Fitting a minibinder to a zinc ribbon domain-containing protein

A surface that mixes charged and hydrophobic side chains poses a double problem: a binder must cover the greasy patches without stranding charges away from water or a partner. Here that surface belongs to a zinc ribbon domain-containing protein from Bacillota, and the binder is a helical protein of 91 residues.

Target sequence: MICSYCQTENDSLREECEFCGAPLRKRRPQLKDFIHLDQCELLFNELILFHTYDLLILVRLVREERTNCYNLMRTVQKGSESVEIDSDTLAFAESEYRRYTARLRVLEGILIDRMGYKPKRIDDKLLKSLKLKVERWKGNGEQ

Starting binder: MSEREIKTMLRRFLRMYYYFKVLLAMGDEDPEFYGENKEEIERSKERAYKIAVEIREKAIGLMTKEERKSANSLLEEFDAISKKAKEILSQ

Backbone model:
């Protein structure tokens, strides 16, 4: 039985994929042509429709953006010790960090539900190997 | 381009622009800061500039009249501050 989310072959008696933890007997999500950072703002009921491969790409993008937001927030906080910084700039910096922290929590929660864990590092090797599995099964159809 | 994509692009611009402005404000209070942090100031300016180009090329034409006026005002402010920073850092 082939997982419709990550294309891993599983024993037909399993209820969940051994690689990504997705239900083996649920509908198949389709891969998107591109994943954009702004998609992290979608509602939970939209995000759970993403293929696990697409979610991994999105988590990687959001992790990078959250780190950038953290660095901004720390710099603004540090700068406020020596220069006057308007309250709107500080509030914006803090809200941006909280925004992407919250969105990351949602996305990683979906991954934990599917995979049993959240990958600490989402590198090109992992994504390439998953992409090749998905491409192999694409030509077999949906039957 | 969706409204969500435009908002994300504008927020990314504002983050890098505010970072750049804070670094410049710190340099105005401590002139040695400019010399010690020249590369970081230039990187933040360049990153903000790249996003500003994307906003002008891809997003402005899709905005409402009021959104466009606000965005253009912000971009013009960034251009002015970038020019001042270039003169300071070229010393």
């Amino acid at each position: 039985m082939i997982c419709s989310y990550c294309q891993t072959e599983n024993d037909s008696l399993r209820e969940e994929c051994e690689f990504c933890g997705a239900p083996l007997r649920k509908r198949r999500p389709q891969l998107k042509d591109f994943i954009h950072l702004d998609q992290c703002e979608l509602l939970f009921n939209e995000l759970i429709l993403f293929h696990t491969y697409d979610l991994l790409i999105l988590v990687r993008l959001v992790r990078e953006e959250r780190t950038n937001c953290y660095n901004l927030m720390r710099t603004v906080q540090k700068g406020s010790e020596s220069v006057e910084i308007d309250s709107d700039t500080l509030a914006f910096a803090e809200s941006e960090y909280r925004r992407y922290t919250a969105r990351l929590r949602v996305l990683e929660g979906i991954l934990i539900d599917r995979m049993g864990y959240k990958p600490k590092r989402i590198d090109d090797k992992l994504l390439k190997s998953l992409k090749l599995k998905v491409e192999r099964w694409k030509g077999n159809g949906e039957q | 381009m969706s409204e969500r994509e435009i908002k994300t692009m504008l927020r990314r611009f504002l983050r890098m622009y505010y970072y750049f402005k804070v670094l410049l404000a710190m340099g105005d209070e401590d002139p040695e800061f400019y010399g010690e942090n020249k590369e970081e100031i230039e990187r933040s300016k360049e990153r903000a500039y790249k996003i500003a180009v994307e906003i002008r090329e891809k997003a402005i034409g899709l905005m409402t009249k009021e959104e466009r006026k606000s965005a253009n005002s912000l971009l013009e402010e960034f251009d002015a501050i970038s020019k001042k920073a270039k003169e300071i850092l070229s010393q």

All structures and outcomes here are computed predictions, untested by experiment. Each candidate makes its changes to the best design so far, and they carry forward only where stated. Residues belong to the binder unless identified as the target's.

The first candidate has isoleucine in place of both Arg4 and Ala25, and the bottom line is poorer predicted binding. On the binder's first helix, Arg4 forms a salt bridge with target Asp38 and a hydrogen bond to its backbone. Isoleucine touches that residue but can make neither bond. Ile25 gains contact with target Val83, which apparently does not make up for the losses.

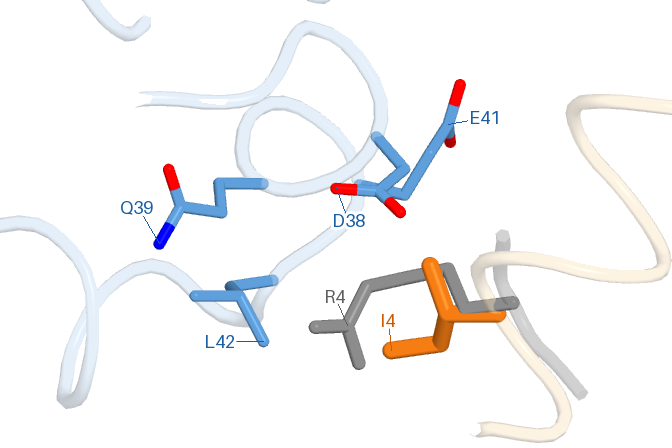
Isoleucine in place of Arg4 near target Asp38, Glu41 and Leu42, with the old side chain gray, the new one orange and target residues blue. Only one of the repeated predictions is pictured each time, with dashes for its possible hydrogen bonds; some don't hold up in repeat predictions, and the text doesn't count them.

Asparagine in place of Glu5, with glutamine in place of Arg11, appears to impair predicted binding severely. Asn5 removes a negative charge beside target Asp38, but neutral Gln11 gives up salt bridges to target Glu41 and Glu96. That loss is the likelier cause, though the two changes are not separated.

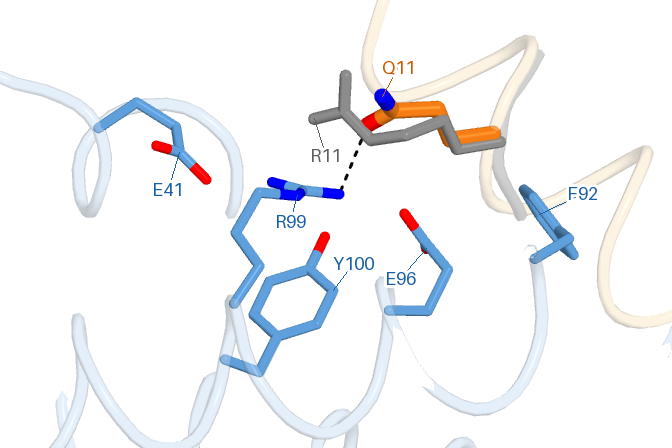
Glutamine in place of Arg11, near target Glu41, Glu96 and Arg99.

Against the best design so far, alanine in place of Glu29 raises predicted affinity. Glu29 rests against target Val83, which alanine hardly reaches. The benefit may come from removing a carboxylate from a hydrophobic neighbour. Ala29 carries forward.

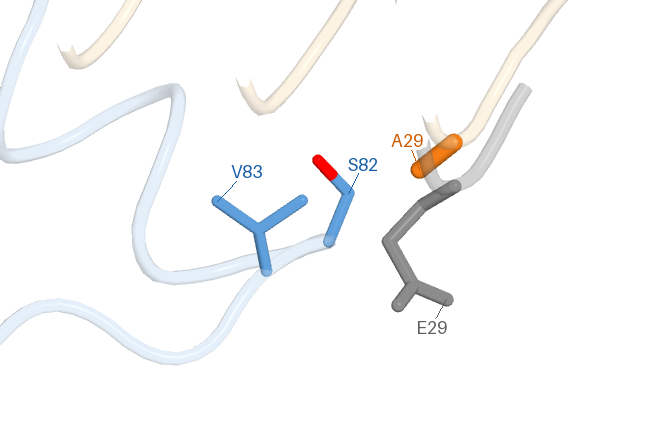
Alanine in place of Glu29, near target Ser82 and Val83.

The verdict on arginine in place of Tyr18 is poorer predicted binding. Both side chains lie against target Thr89 and Phe92, so contacts alone do not explain it. Arginine may pay for shedding water without gaining a salt bridge.

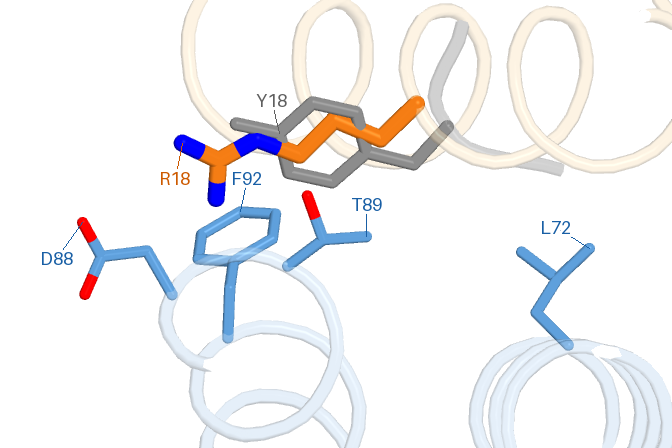
Arginine in place of Tyr18, near target Thr89 and Phe92.

Serine in place of Tyr18, with phenylalanine in place of Lys84, appears to improve binding in the model. Serine only grazes target Thr89 and Phe92, position 84 on the third helix has no lasting target contact either way, and Arg11 loses its salt bridge to target Glu41. The contacts leave the gain unexplained, and both changes carry forward.

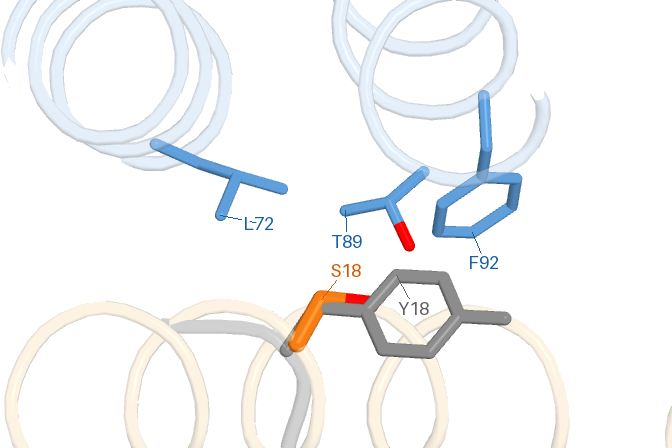
Serine in place of Tyr18, near target Leu72, Thr89 and Phe92.

From this new baseline, tyrosine in place of Arg12 and lysine in place of Arg15 lower predicted affinity sharply. Both arginines pair with target Glu65, and Arg15 also pairs with target Glu96. All these salt bridges disappear, as does the one from Arg11 to target Glu96. Lysine keeps the charge but touches only target Phe92, so a conservative change need not conserve contacts.

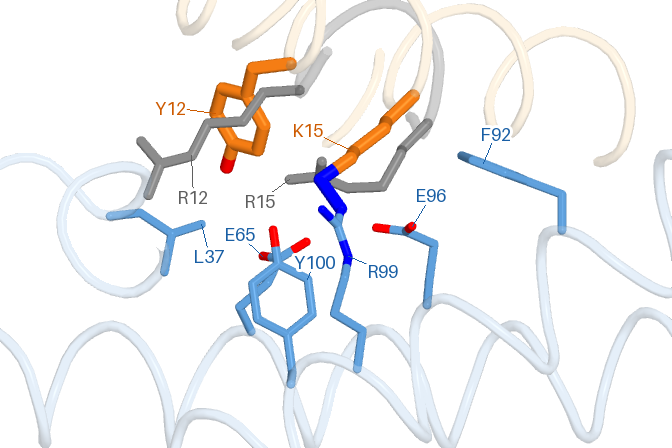
Tyrosine in place of Arg12 and lysine in place of Arg15, near target Glu65, Phe92 and Glu96, with the old binder overlaid on the new pose.

For proline in place of Arg11 and tyrosine in place of Leu14, the result is much poorer predicted binding. Tyr14 still meets target Phe92, but Pro11 forfeits the salt bridge to target Glu96. Proline also lacks the backbone hydrogen that holds a helix together, and distortion could explain why Arg4 and Val22 lose contacts too.

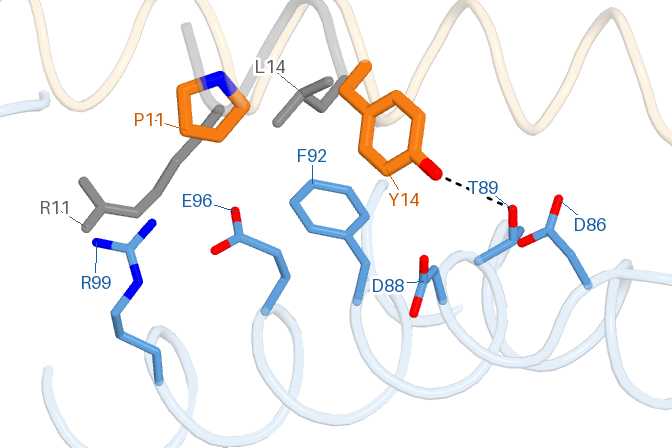
Proline in place of Arg11 and tyrosine in place of Leu14, near target Phe92, Glu96 and Arg99.

Tyrosine in place of Glu5, with tryptophan in place of Leu14, appears to impair modelled binding greatly. Tyr5 meets target Asp38 without charge repulsion, and Trp14 stays on target Phe92, but Arg15 loses its close fit against target Glu96. The bulky indole may disturb its neighbours.

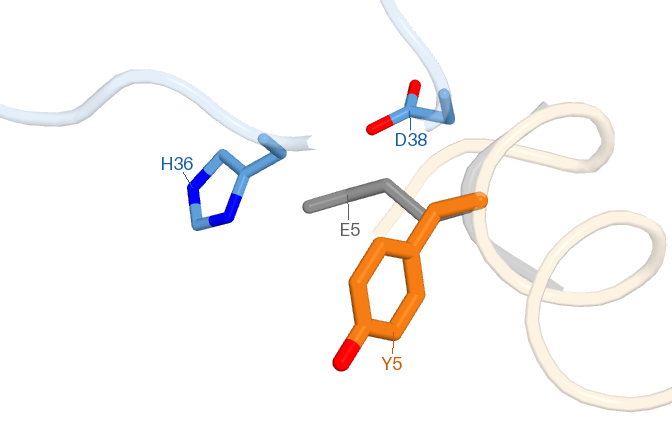
Tyrosine in place of Glu5, near target His36 and Asp38.

Relative to the best design so far, methionine in place of Glu5 and phenylalanine in place of Leu14 lower computed affinity steeply. Met5 touches target His36 and Asp38, and Phe14 keeps contact with target Phe92, while Arg15 again fits less closely against target Glu96. New contacts evidently do not guarantee a better fit.

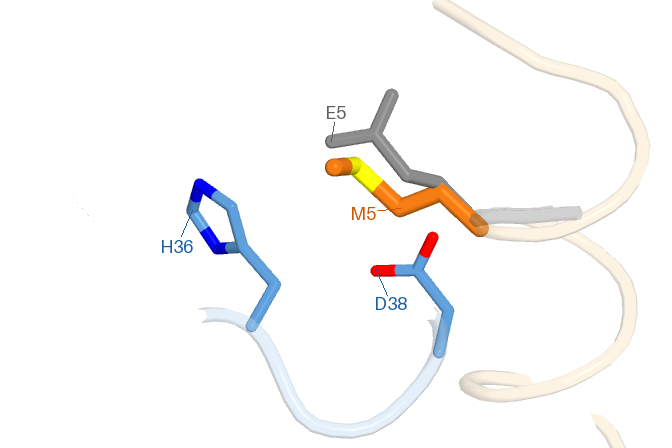
Methionine in place of Glu5, near target His36 and Asp38.

The bottom line on aspartate in place of Glu5 and alanine in place of Leu14 is far poorer predicted binding. Asp5 keeps a negative charge beside target Asp38, to which Arg4 loses both its salt bridge and its hydrogen bond. Alanine still reaches target Phe92 but offers less hydrophobic surface. Either change could be responsible.

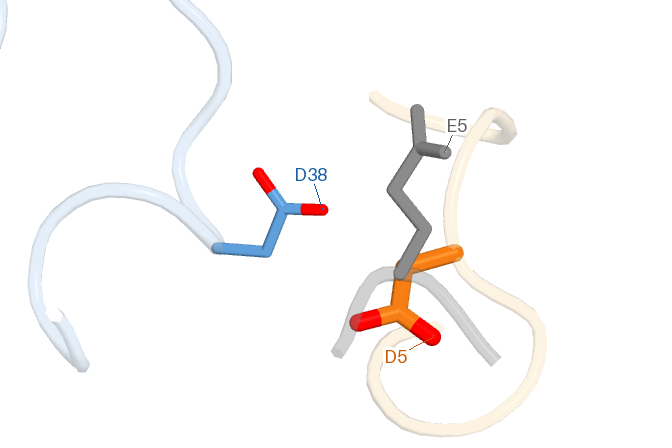
Aspartate in place of Glu5, near target Asp38.

Threonine in place of Arg15, with arginine in place of Glu87, appears to improve predicted binding. Thr15 trades salt bridges with target Glu65 and Glu96 for contact with target Asn68 and Cys69. Meanwhile Arg12, Met16 and Ser18 settle against target Leu37, Asn68 and Leu72, respectively, suggesting that a shorter side chain lets the helix sit closer. Arg87 makes no lasting contact, though its charge may suit this acidic site. Neither change can take sole credit, and both carry forward.

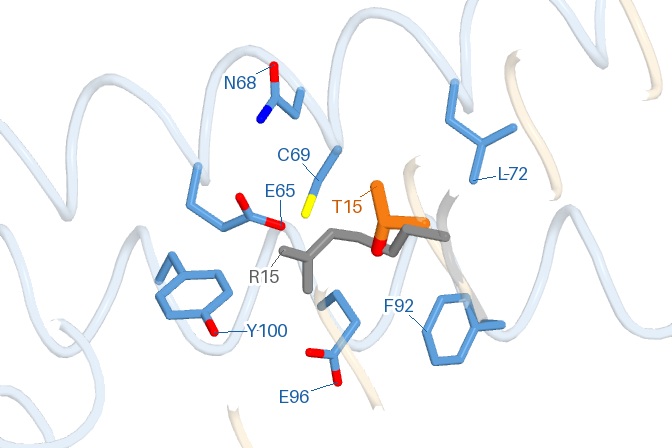
Threonine in place of Arg15, near target Glu65, Asn68, Cys69 and Glu96.

With that design as the baseline, lysine in place of Leu14 and glutamine in place of Arg47 lower expected affinity. Lys14 leaves target Phe92, the binder shifts, and Arg4 lets go of target Asp38. Arg47, on the second helix, only brushes target Asn68, so its replacement probably matters less.

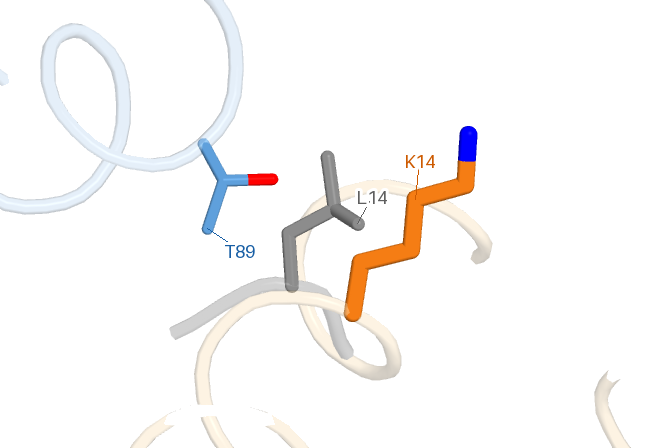
Lysine in place of Leu14, near target Thr89, with the old binder overlaid on the new pose.

Leucine in place of Arg12 and alanine in place of Val22 add up to poorer predicted binding. Leu12 preserves contact with target Leu37 and Glu65. Val22, however, nestles among target Thr75, Val76 and Ile85, whereas alanine meets only target Leu90, plausibly leaving that patch underfilled.

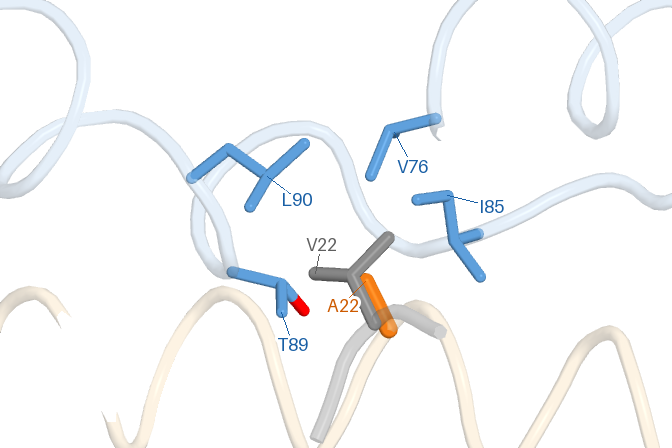
Alanine in place of Val22, near target Val76, Ile85 and Leu90, with the old binder overlaid on the new pose.

Lysine in place of Leu14, this time alone, appears to impair modelled binding. Again the binder shifts, position 14 leaves target Phe92, and Arg4 parts from target Asp38. This one change is enough, presumably because a charged side chain covers an aromatic ring less well than leucine does here.

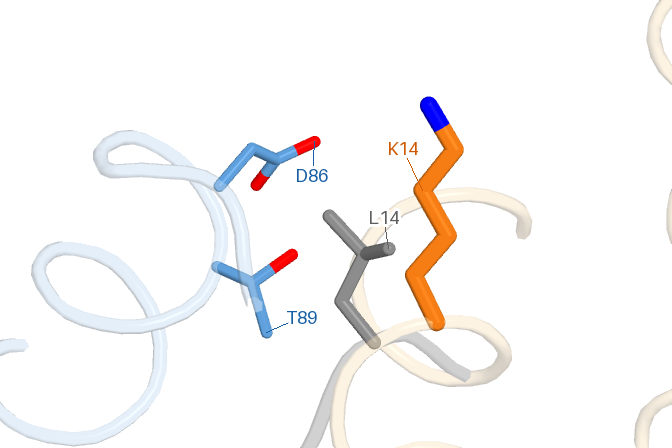
Lysine in place of Leu14, near target Asp86 and Thr89, with the old binder overlaid on the new pose.

Compared with the best design so far, lysine in place of Thr8 lowers predicted affinity greatly. Threonine fits against target Leu37 and Asp38. Lysine ends up on target Phe92, near the like charge of target Arg99, with the binder displaced and Arg4 detached from target Asp38. The original spot probably cannot accommodate a long, charged side chain.

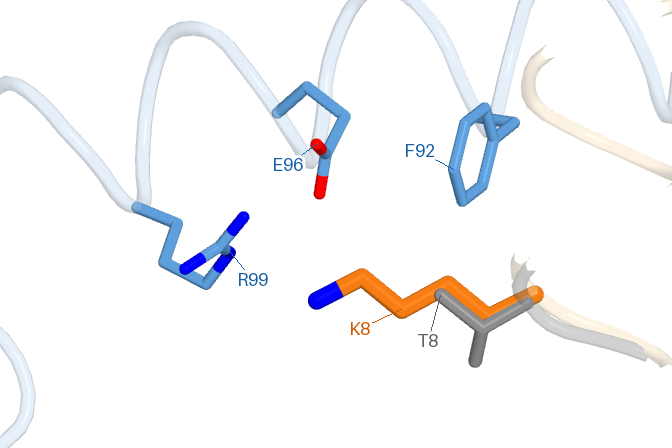
Lysine in place of Thr8, near target Phe92, Glu96 and Arg99, with the old binder overlaid on the new pose.

The verdict on tyrosine in place of Ser18 and valine in place of Leu24 is essentially unchanged predicted binding. Tyrosine regains target Thr89 and Phe92, position 24 stays off the interface, and Ala25 loses contact with target Val83. The ring seems dispensable, although the changes could offset each other. Neither is kept.

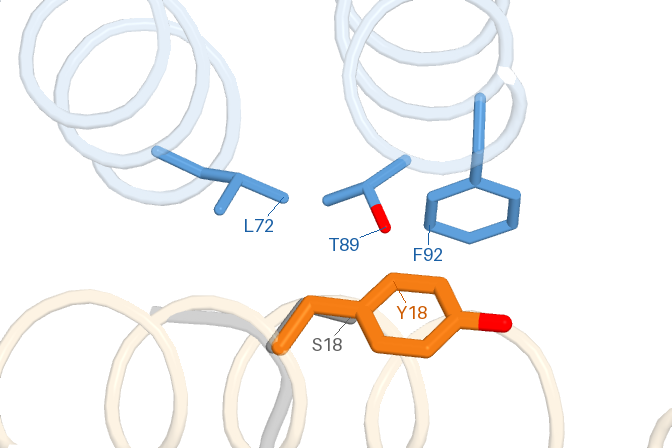
Tyrosine in place of Ser18, near target Leu72, Thr89 and Phe92.

The best design overall carries Thr15, Ser18, Ala29, Phe84 and Arg87. It is predicted to bind far better than the starting binder, and its interface is modelled with confidence.

Final binder: MSEREIKTMLRRFLTMYSYFKVLLAMGDADPEFYGENKEEIERSKERAYKIAVEIREKAIGLMTKEERKSANSLLEEFDAISKFAKRILSQ

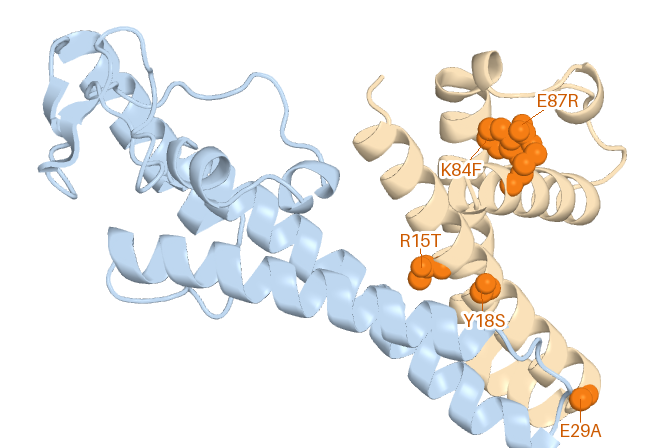
The final complex, with the target pale blue, the binder pale orange and the side chains that differ from the start as orange spheres.

The predictions favor a binder whose first helix carries the interface, matching charge near its beginning and hydrophobic surface farther along. Arg4 and Arg11 pair with target Asp38 and Glu96, with compact Thr8 between them. Leu14 covers target Phe92, Tyr19 lies against target Leu72 and Thr75, and Val22 meets target Val76 and Ile85. Alanine is preferred to glutamate at position 29, and small polar residues suit positions 15 and 18, although each arrives alongside another change.

The predictions argue most directly against lysine at positions 8 and 14 and arginine at 18. Paired changes also caution against removing Arg4 or Arg11, putting proline in the helix, shrinking Val22, or exchanging Leu14 for alanine or an aromatic ring.